# Mutating an antibody Fv against an abortive phage infection protein

The target is a bacterial abortive phage infection protein, or possibly one domain of it. The site spans the end of a helix, several strands and their adjoining loops.

Target sequence: MNEEKMINEVLDKLKNGEISEYYVSKDKFLSFRSVLVKRPDFKHFRGIAQRGGDVIYRYLETPRS

Starting Fv: VH: QVQLVQSGAEVKKPGSSVKVSCKASGGTLSKSVISWVRQAPGQGLEWMGWITVRTGSTNYAQKFQGRVIITADESSNTAYMELNSLKSEDTAVYYCAKRVRLPLPEDGDSYVPAMGIWGQGTMVTVSS VL: DIVLTQTPLSLPVSLGDQASISCRSSQSLSSPGRISNLHWYLQKPGQSPKLLIYKVSNRASGVPDRFSGSGSGTDFTLKISRVEAEDLGVYFCSQDTVNPTITFGAGTKLELK

The predicted pose of the binder on its target:
Amino acid sequence: MNEEKMINEVLDKLKNGEISEYYVSKDKFLSFRSVLVKRPDFKHFRGIAQRGGDVIYRYLETPRS
Amino acid sequence: QVQLVQSGAEVKKPGSSVKVSCKASGGTLSKSVISWVRQAPGQGLEWMGWITVRTGSTNYAQKFQGRVIITADESSNTAYMELNSLKSEDTAVYYCAKRVRLPLPEDGDSYVPAMGIWGQGTMVTVSS
Amino acid sequence: DIVLTQTPLSLPVSLGDQASISCRSSQSLSSPGRISNLHWYLQKPGQSPKLLIYKVSNRASGVPDRFSGSGSGTDFTLKISRVEAEDLGVYFCSQDTVNPTITFGAGTKLELK
Repeated sequence: MNEEKMINEVLDKLKNGEISEYYVSKDKFLSFRSVLVKRPDFKHFRGIAQRGGDVIYRYLETPRS
Repeated sequence: QVQLVQSGAEVKKPGSSVKVSCKASGGTLSKSVISWVRQAPGQGLEWMGWITVRTGSTNYAQKFQGRVIITADESSNTAYMELNSLKSEDTAVYYCAKRVRLPLPEDGDSYVPAMGIWGQGTMVTVSS
Repeated sequence: DIVLTQTPLSLPVSLGDQASISCRSSQSLSSPGRISNLHWYLQKPGQSPKLLIYKVSNRASGVPDRFSGSGSGTDFTLKISRVEAEDLGVYFCSQDTVNPTITFGAGTKLELK
């Protein structure tokens, strides 16, 4: 599966309310973010830094300013 | 607030199929994830699957894979659950439930989906 | 699938008692790549289930503060500080995961002695 397609599918699942959160390991963070920032709705996603550089993404009903 | 109203009770023979409807009012289903959950008499809750209405994408519990078909019709604002090859152990109350976005106090801008709105239930009795 | 084991299955109480209900999952709900929400539902006699607590400890709208949830990993608890008659019924814990499969505990019936 194309990595970009898979990342967009996960982001859509967050947006649609199928999943509550998505965990991104630190070594996958840059590739995940590179896809996310291309989306028109990217400000609806919040990354929450974890210990060690991992990130949890959640969907925001009101976008980040 | 969205309300979910389900179709009436059904009596079925073994080997037949049932299709239960779940109509939303006070809001649209088009942005919803609708689950189906059943409860045999005197028993607990059993998740059967869901549909993401906007995309038509379904996810089924493994136990029901191949027997359950969950659909939605946006024009009638109604979700459906069809269960095929009925057996007596399928006798249960069938609920539809909407996953609602609930606020997280520690992150006031974030939301968690959970089944916050439930239909009244539909009794399906399978007897020979 | 993640199995949720509730104890006790029946909890007889007097009104005004404290009550404690346990939910244990077969896998950690806090593991990386395995982020799950643990929720509690109350089903009163003759009614549909109603969401009580979501994501371990957050009370749904209209739920009194005598209800509290806690836990992490595999062990989760629902507590009622002072049981009232309206609290009687069956309590279910529930979880979902990244690739959503929702499962429920078998239920705990809170009933009068």

H: and L: mark the binder's heavy and light chains, each numbered sequentially; target residues have no prefix. All structures and binding effects here are computed, and none is experimentally tested. Each mutant is built from, and compared with, the best design so far, called the working design.

## H:T52V, H:L104F, H:P113N and L:G33Y

H:T52 touches N16 and hydrogen-bonds to E18, H:L104 meets R58, H:P113 lies against G17, I19 and S20, and L:G33 grazes Y23. Should I expect these mutations to leave binding intact, or change it?

Result: Change it, for the better, in the prediction; all four are kept. H:V52 rests against N16 and E18, H:F104 spans E21 and R58, H:N113 hydrogen-bonds to S20, and L:Y33 meets Y23. These contacts probably outweigh losses elsewhere, though no single mutation can be credited.

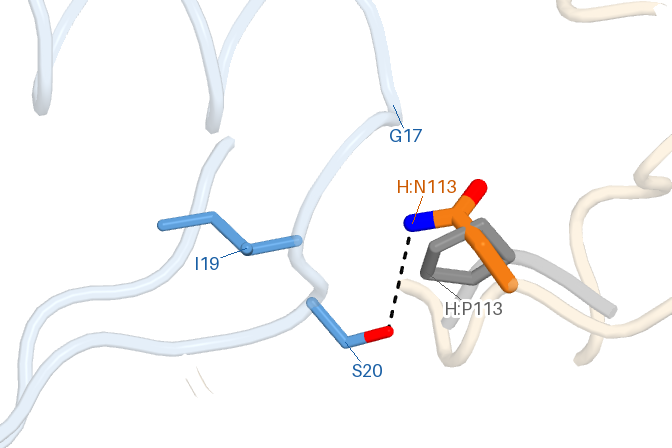
H:P113N beside G17, I19 and S20, with the old side chain gray, the new one orange and target residues blue. Each close-up shows one of several predicted models, with close polar atoms joined by dashes; a bond that most other predictions lack is treated as absent in the text.

## H:V52T, H:F104V, H:Y111F and L:Y33G

H:V52 contacts N16 and E18, H:F104 contacts E21 and R58, H:Y111 meets E61, and L:Y33 meets Y23. Is this set affinity-enhancing, affinity-reducing or affinity-neutral?

Result: Affinity-reducing, as modelled, so it is dropped. H:T52 regains its E18 hydrogen bond, but the other three positions lose most or all of their packing, and the H:E106 salt bridge to R58 breaks. Those losses may share the blame.

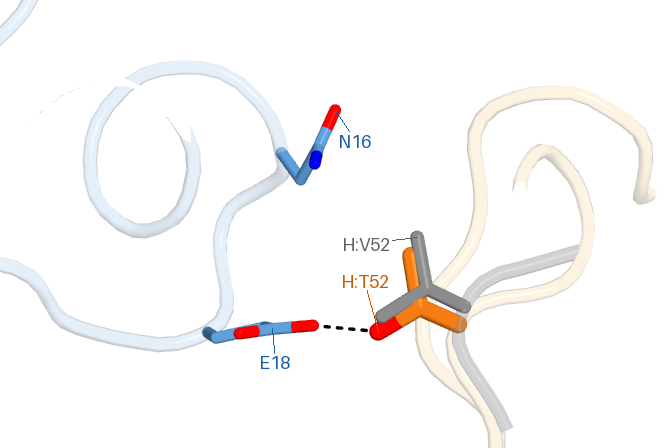
H:V52T beside N16 and E18.

## H:Y111G

H:Y111, in CDR-H3, leans on E61. Is it true that glycine here would impair recognition?

Result: Not true; predicted recognition improves, and glycine stays. It only skims S20 and Y59, and H:D109 loses its salt bridge to R46. The contacts do not explain the gain; glycine may relieve strain in the loop.

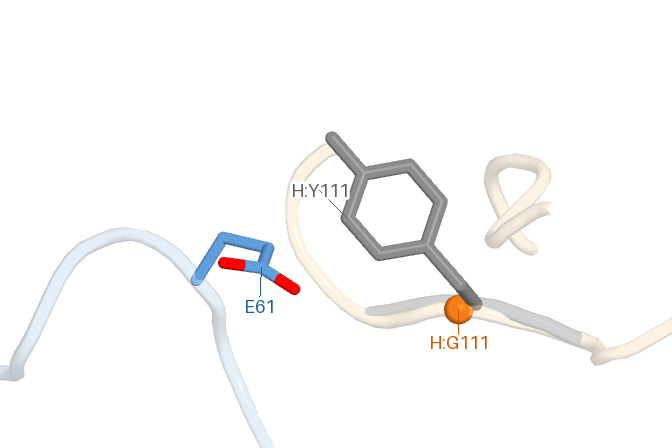
H:Y111G beside E61.

## H:V112T

H:V112 only brushes S20. Would threonine be a gain or a loss for binding?

Result: A large predicted loss, so valine stays. The mutant cannot be placed reliably on the target, leaving its contacts unknown. Since the two side chains are similar in shape, the loop may need a nonpolar one here.

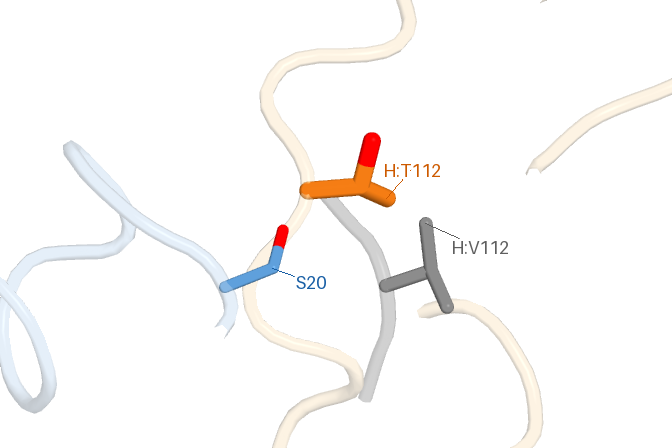
H:V112T beside S20, overlaid on the earlier design's pose.

## L:S30L

L:S30, in CDR-L1, has no lasting target contact. If it became leucine, would binding suffer?

Result: No, predicted binding holds about steady, and the mutation is not kept. Leucine also stays clear of the target, which probably explains the indifference. The H:D109 bridge to R46 returns without evident benefit.

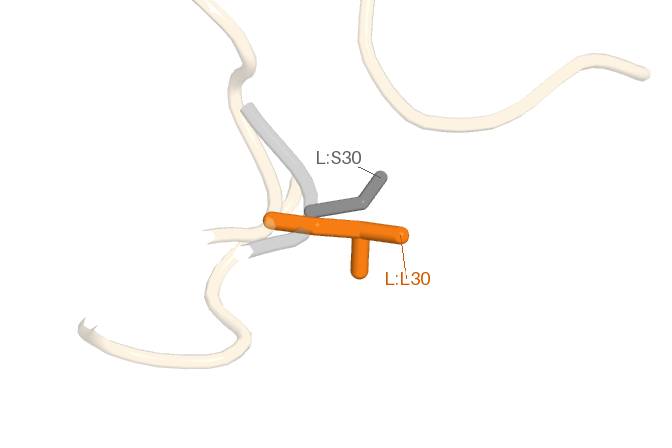
L:S30L, with no target residue near enough to draw.

## H:D107A

H:D107 lies against R46 and forms salt bridges with both R46 and R58. Should I expect alanine to leave binding intact, or change it?

Result: Change it, much for the worse, in the model; aspartate stays. Alanine makes a backbone hydrogen bond to R46 and touches R58, but pairs with neither charge. H:E106 also loses its R58 bridge and H:F104 its E21 contact, suggesting that the aspartate organises this patch.

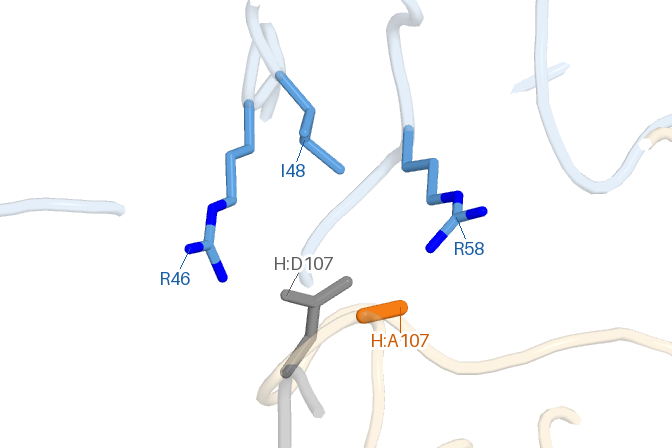
H:D107A beside R46, I48 and R58.

## H:F104L, H:D109Y, H:N113E and L:N37Y

H:F104 spans E21 and R58, H:D109 grazes L60 and E61, and L:N37 brushes S20. H:N113 touches G17 and hydrogen-bonds to S20 and the I19 backbone. Do these mutations enhance affinity, reduce it or leave it alone?

Result: They sharply reduce predicted affinity and are discarded. No dependable pose emerges to show why. Glutamate's inability to donate asparagine's side-chain hydrogen bonds is one possibility, but any of the four could contribute.

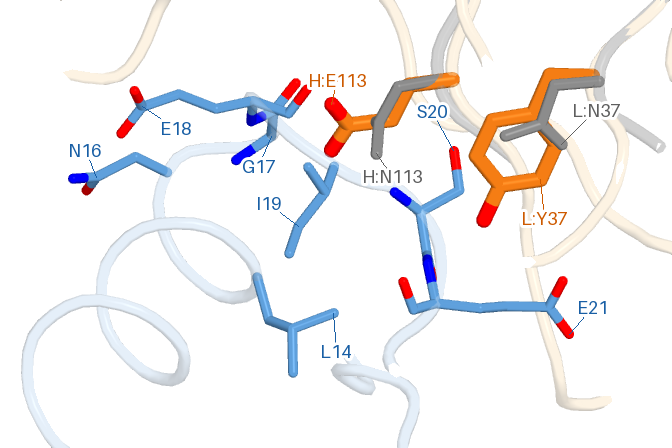
H:N113E and L:N37Y near G17, I19, S20 and E21, overlaid on the earlier design's pose.

## H:F104H

The H:F104 ring rests against E21 and R58. Histidine would impair recognition: true?

Result: Not true; computed recognition stays about level, and the working design keeps phenylalanine. Histidine lies against R58 and hydrogen-bonds to it and to E21, so a polar ring can apparently do comparable work.

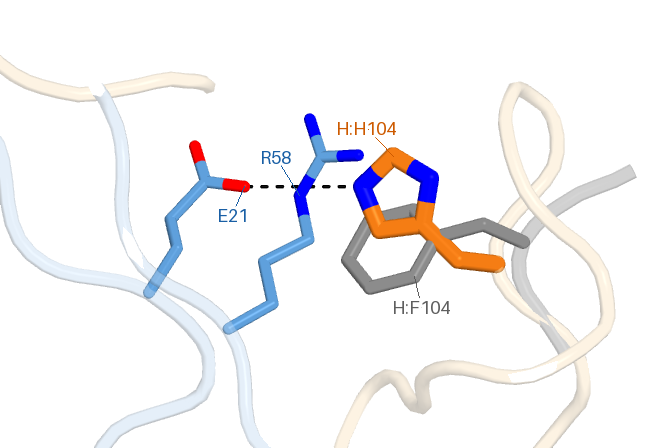
H:F104H beside E21 and R58.

## H:S110D

H:S110 sits against R58. Would aspartate be a gain or a loss?

Result: Neither one, by prediction, so serine stays. Aspartate forms no bridge to R58 and merely skims Y59 and L60. H:D109 regains R46 while H:E106 nears the like-charged E21, effects that may cancel.

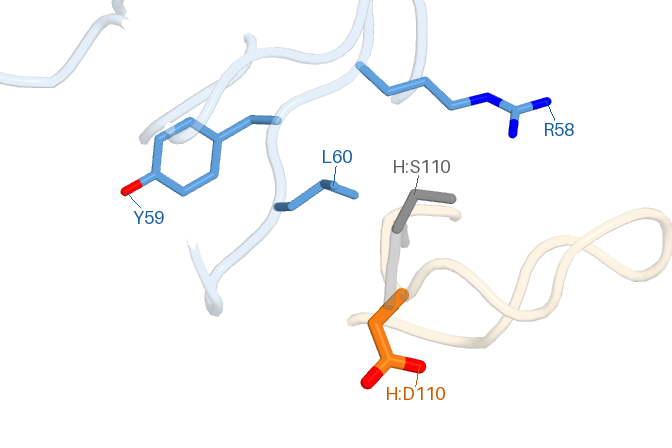
H:S110D beside R58, Y59 and L60.

## H:V33I, H:R54P, H:A114V and L:R34S

H:V33, in CDR-H1, lightly touches N16, G17 and E18; the other three have no stable target contact in the working design. If these mutations were made, would binding suffer?

Result: No, predicted binding actually improves, and all four carry forward. H:I33 settles against G17 and E18, H:P54 grazes N16, and H:D109 bridges to R46 again. H:V114 and L:S34 stay clear of the target. Isoleucine's extra carbon may fill a gap, but its effect is not isolated.

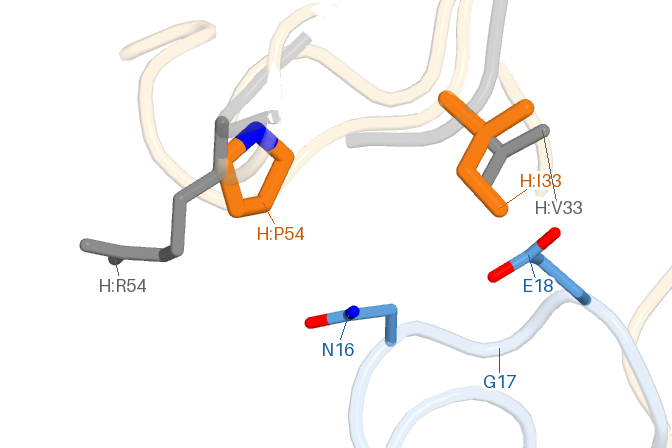
H:V33I and H:R54P beside N16, G17 and E18.

## H:I33M

H:I33 fits against G17 and E18. Should I expect methionine to preserve binding, or change it?

Result: Change it, with a steep predicted decline; isoleucine stays. Methionine keeps E18 but loses G17, suggesting that a compact, branched side chain suits this target loop better than a long, flexible one.

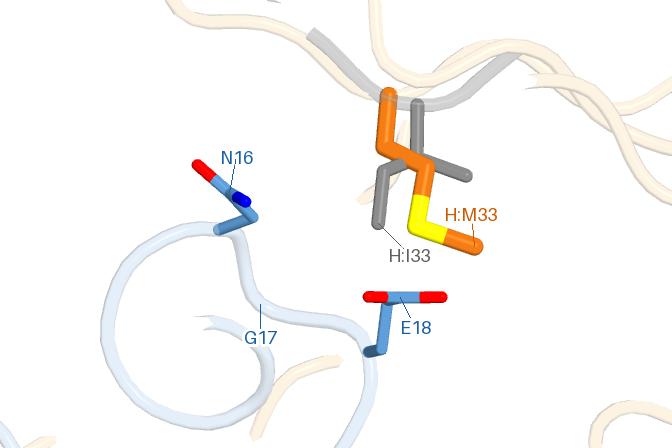
H:I33M beside N16, G17 and E18.

## H:F104M, H:E106F, H:D107E and H:S110N

All four old residues contact R58, the two acids through salt bridges. H:F104 also meets E21, and H:D107 bridges to R46. Is this set affinity-enhancing, affinity-reducing or affinity-neutral?

Result: Affinity-reducing, as computed, and it is set aside. H:M104 only grazes R58, H:F106 disengages, H:E107 bridges to R58 alone, and H:N110 still touches R58. Poorer charge pairing is a plausible cause, though the mutations' effects cannot be separated.

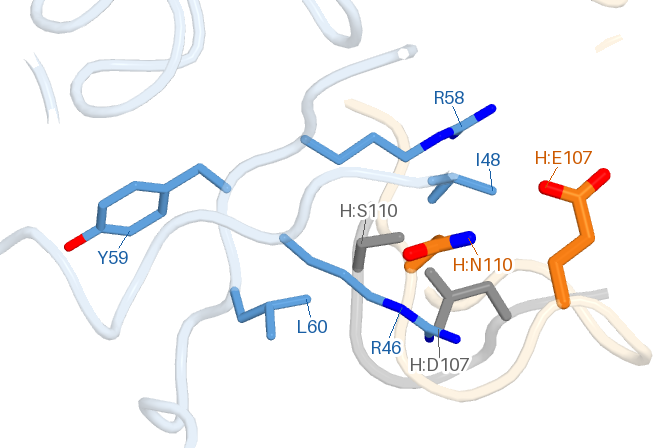
H:D107E and H:S110N near R46, I48, R58, Y59 and L60.

## H:F104E

H:F104 touches both acidic E21 and basic R58. Is it true that glutamate would impair recognition?

Result: True, modelled recognition is impaired, so phenylalanine stays. Glutamate bridges to R58, but H:E106 loses its own bridge, and L:K55 ends up near the like-charged R58. The mutant seems to surrender ring packing merely to trade one salt bridge for another.

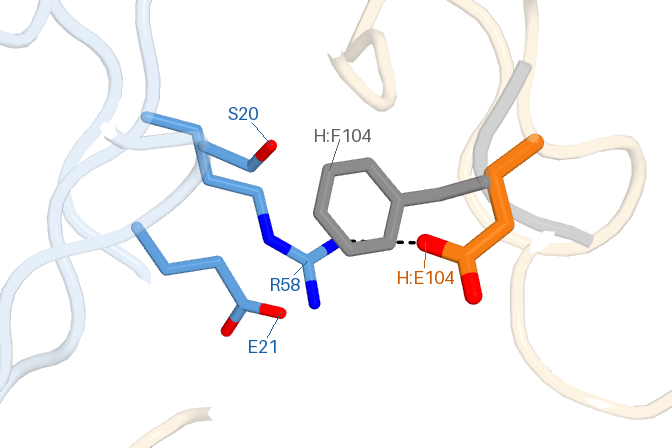
H:F104E beside S20, E21 and R58.

## L:S31L

L:S31, in CDR-L1, makes no persistent target contact. Would leucine be a gain or a loss?

Result: A predicted gain, and it joins the working design. Leucine only brushes E21, but neighbouring L:P32 now rests against Y23, so the benefit may come from how the loop sits.

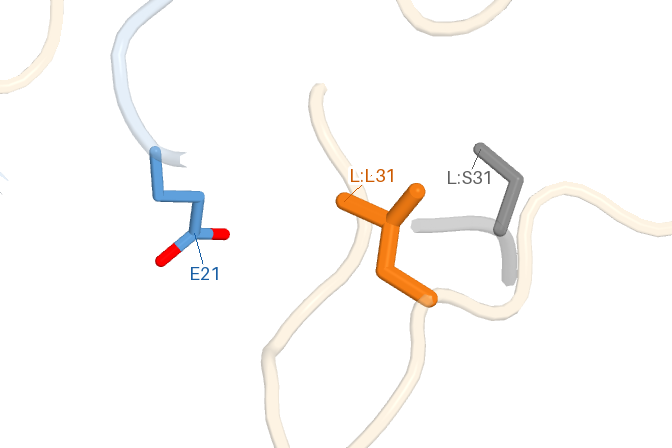
L:S31L beside E21, with the old binder overlaid on the new pose.

## H:V52Y

H:V52, in CDR-H2, nestles against N16 and E18. If it became tyrosine, would binding suffer?

Result: Yes, binding is predicted to suffer, so valine stays. Tyrosine keeps N16 but loses E18, which both valine and threonine reach. The ring is probably too bulky to sit as they do.

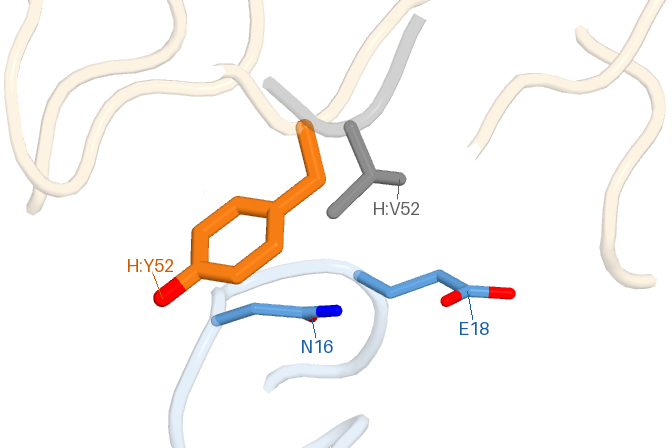
H:V52Y beside N16 and E18.

## What does this target want from a binder?

The best design is the L:S31L mutant, which also carries H:V33I, H:T52V, H:R54P, H:L104F, H:Y111G, H:P113N, H:A114V, L:G33Y and L:R34S. It is predicted to bind far better than the start, with a confidently modelled interface.

Final Fv: VH: QVQLVQSGAEVKKPGSSVKVSCKASGGTLSKSIISWVRQAPGQGLEWMGWIVVPTGSTNYAQKFQGRVIITADESSNTAYMELNSLKSEDTAVYYCAKRVRLPFPEDGDSGVNVMGIWGQGTMVTVSS VL: DIVLTQTPLSLPVSLGDQASISCRSSQSLSLPYSISNLHWYLQKPGQSPKLLIYKVSNRASGVPDRFSGSGSGTDFTLKISRVEAEDLGVYFCSQDTVNPTITFGAGTKLELK

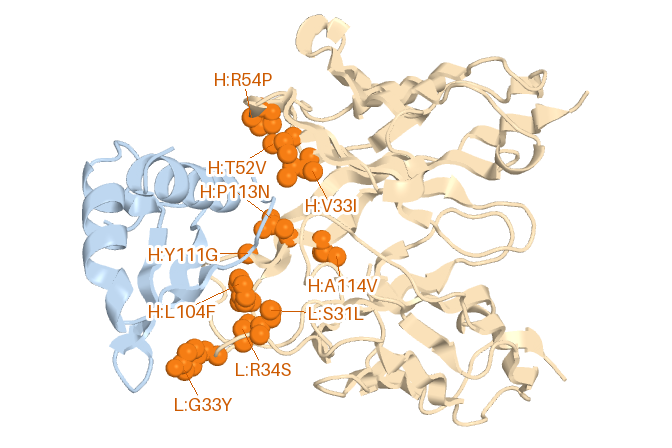
The final complex, with the target pale blue, the binder pale orange and side chains that differ from the start as orange spheres.

At R46 and R58, the predictions favor an acidic CDR-H3: H:D107 bridges both arginines, supported by H:E106 and H:D109. Beside them, H:104 does best with a ring, phenylalanine or histidine, spanning E21 and R58.

Along N16 to S20, they favor compact, branched H:I33 and H:V52, with hydrogen bonds from H:N113. The unmutated H:W50 and H:R99 also hold this loop, while H:R101 pairs with E61. Within CDR-H3, glycine is preferred at H:111 and valine at H:112.

On the light chain, they favor leucine at L:31. In the final model, L:P32 and L:Y33 meet Y23, the tyrosine also reaches Q50, D54 and I56, and L:S34 and L:K55 make polar contacts with E21.

The predictions argue against removing the H:107 charge, putting long or bulky side chains at H:33 or H:52, and making H:112 polar. Extra acids near R58 bring no predicted benefit: one is neutral at H:110 and another harmful at H:104.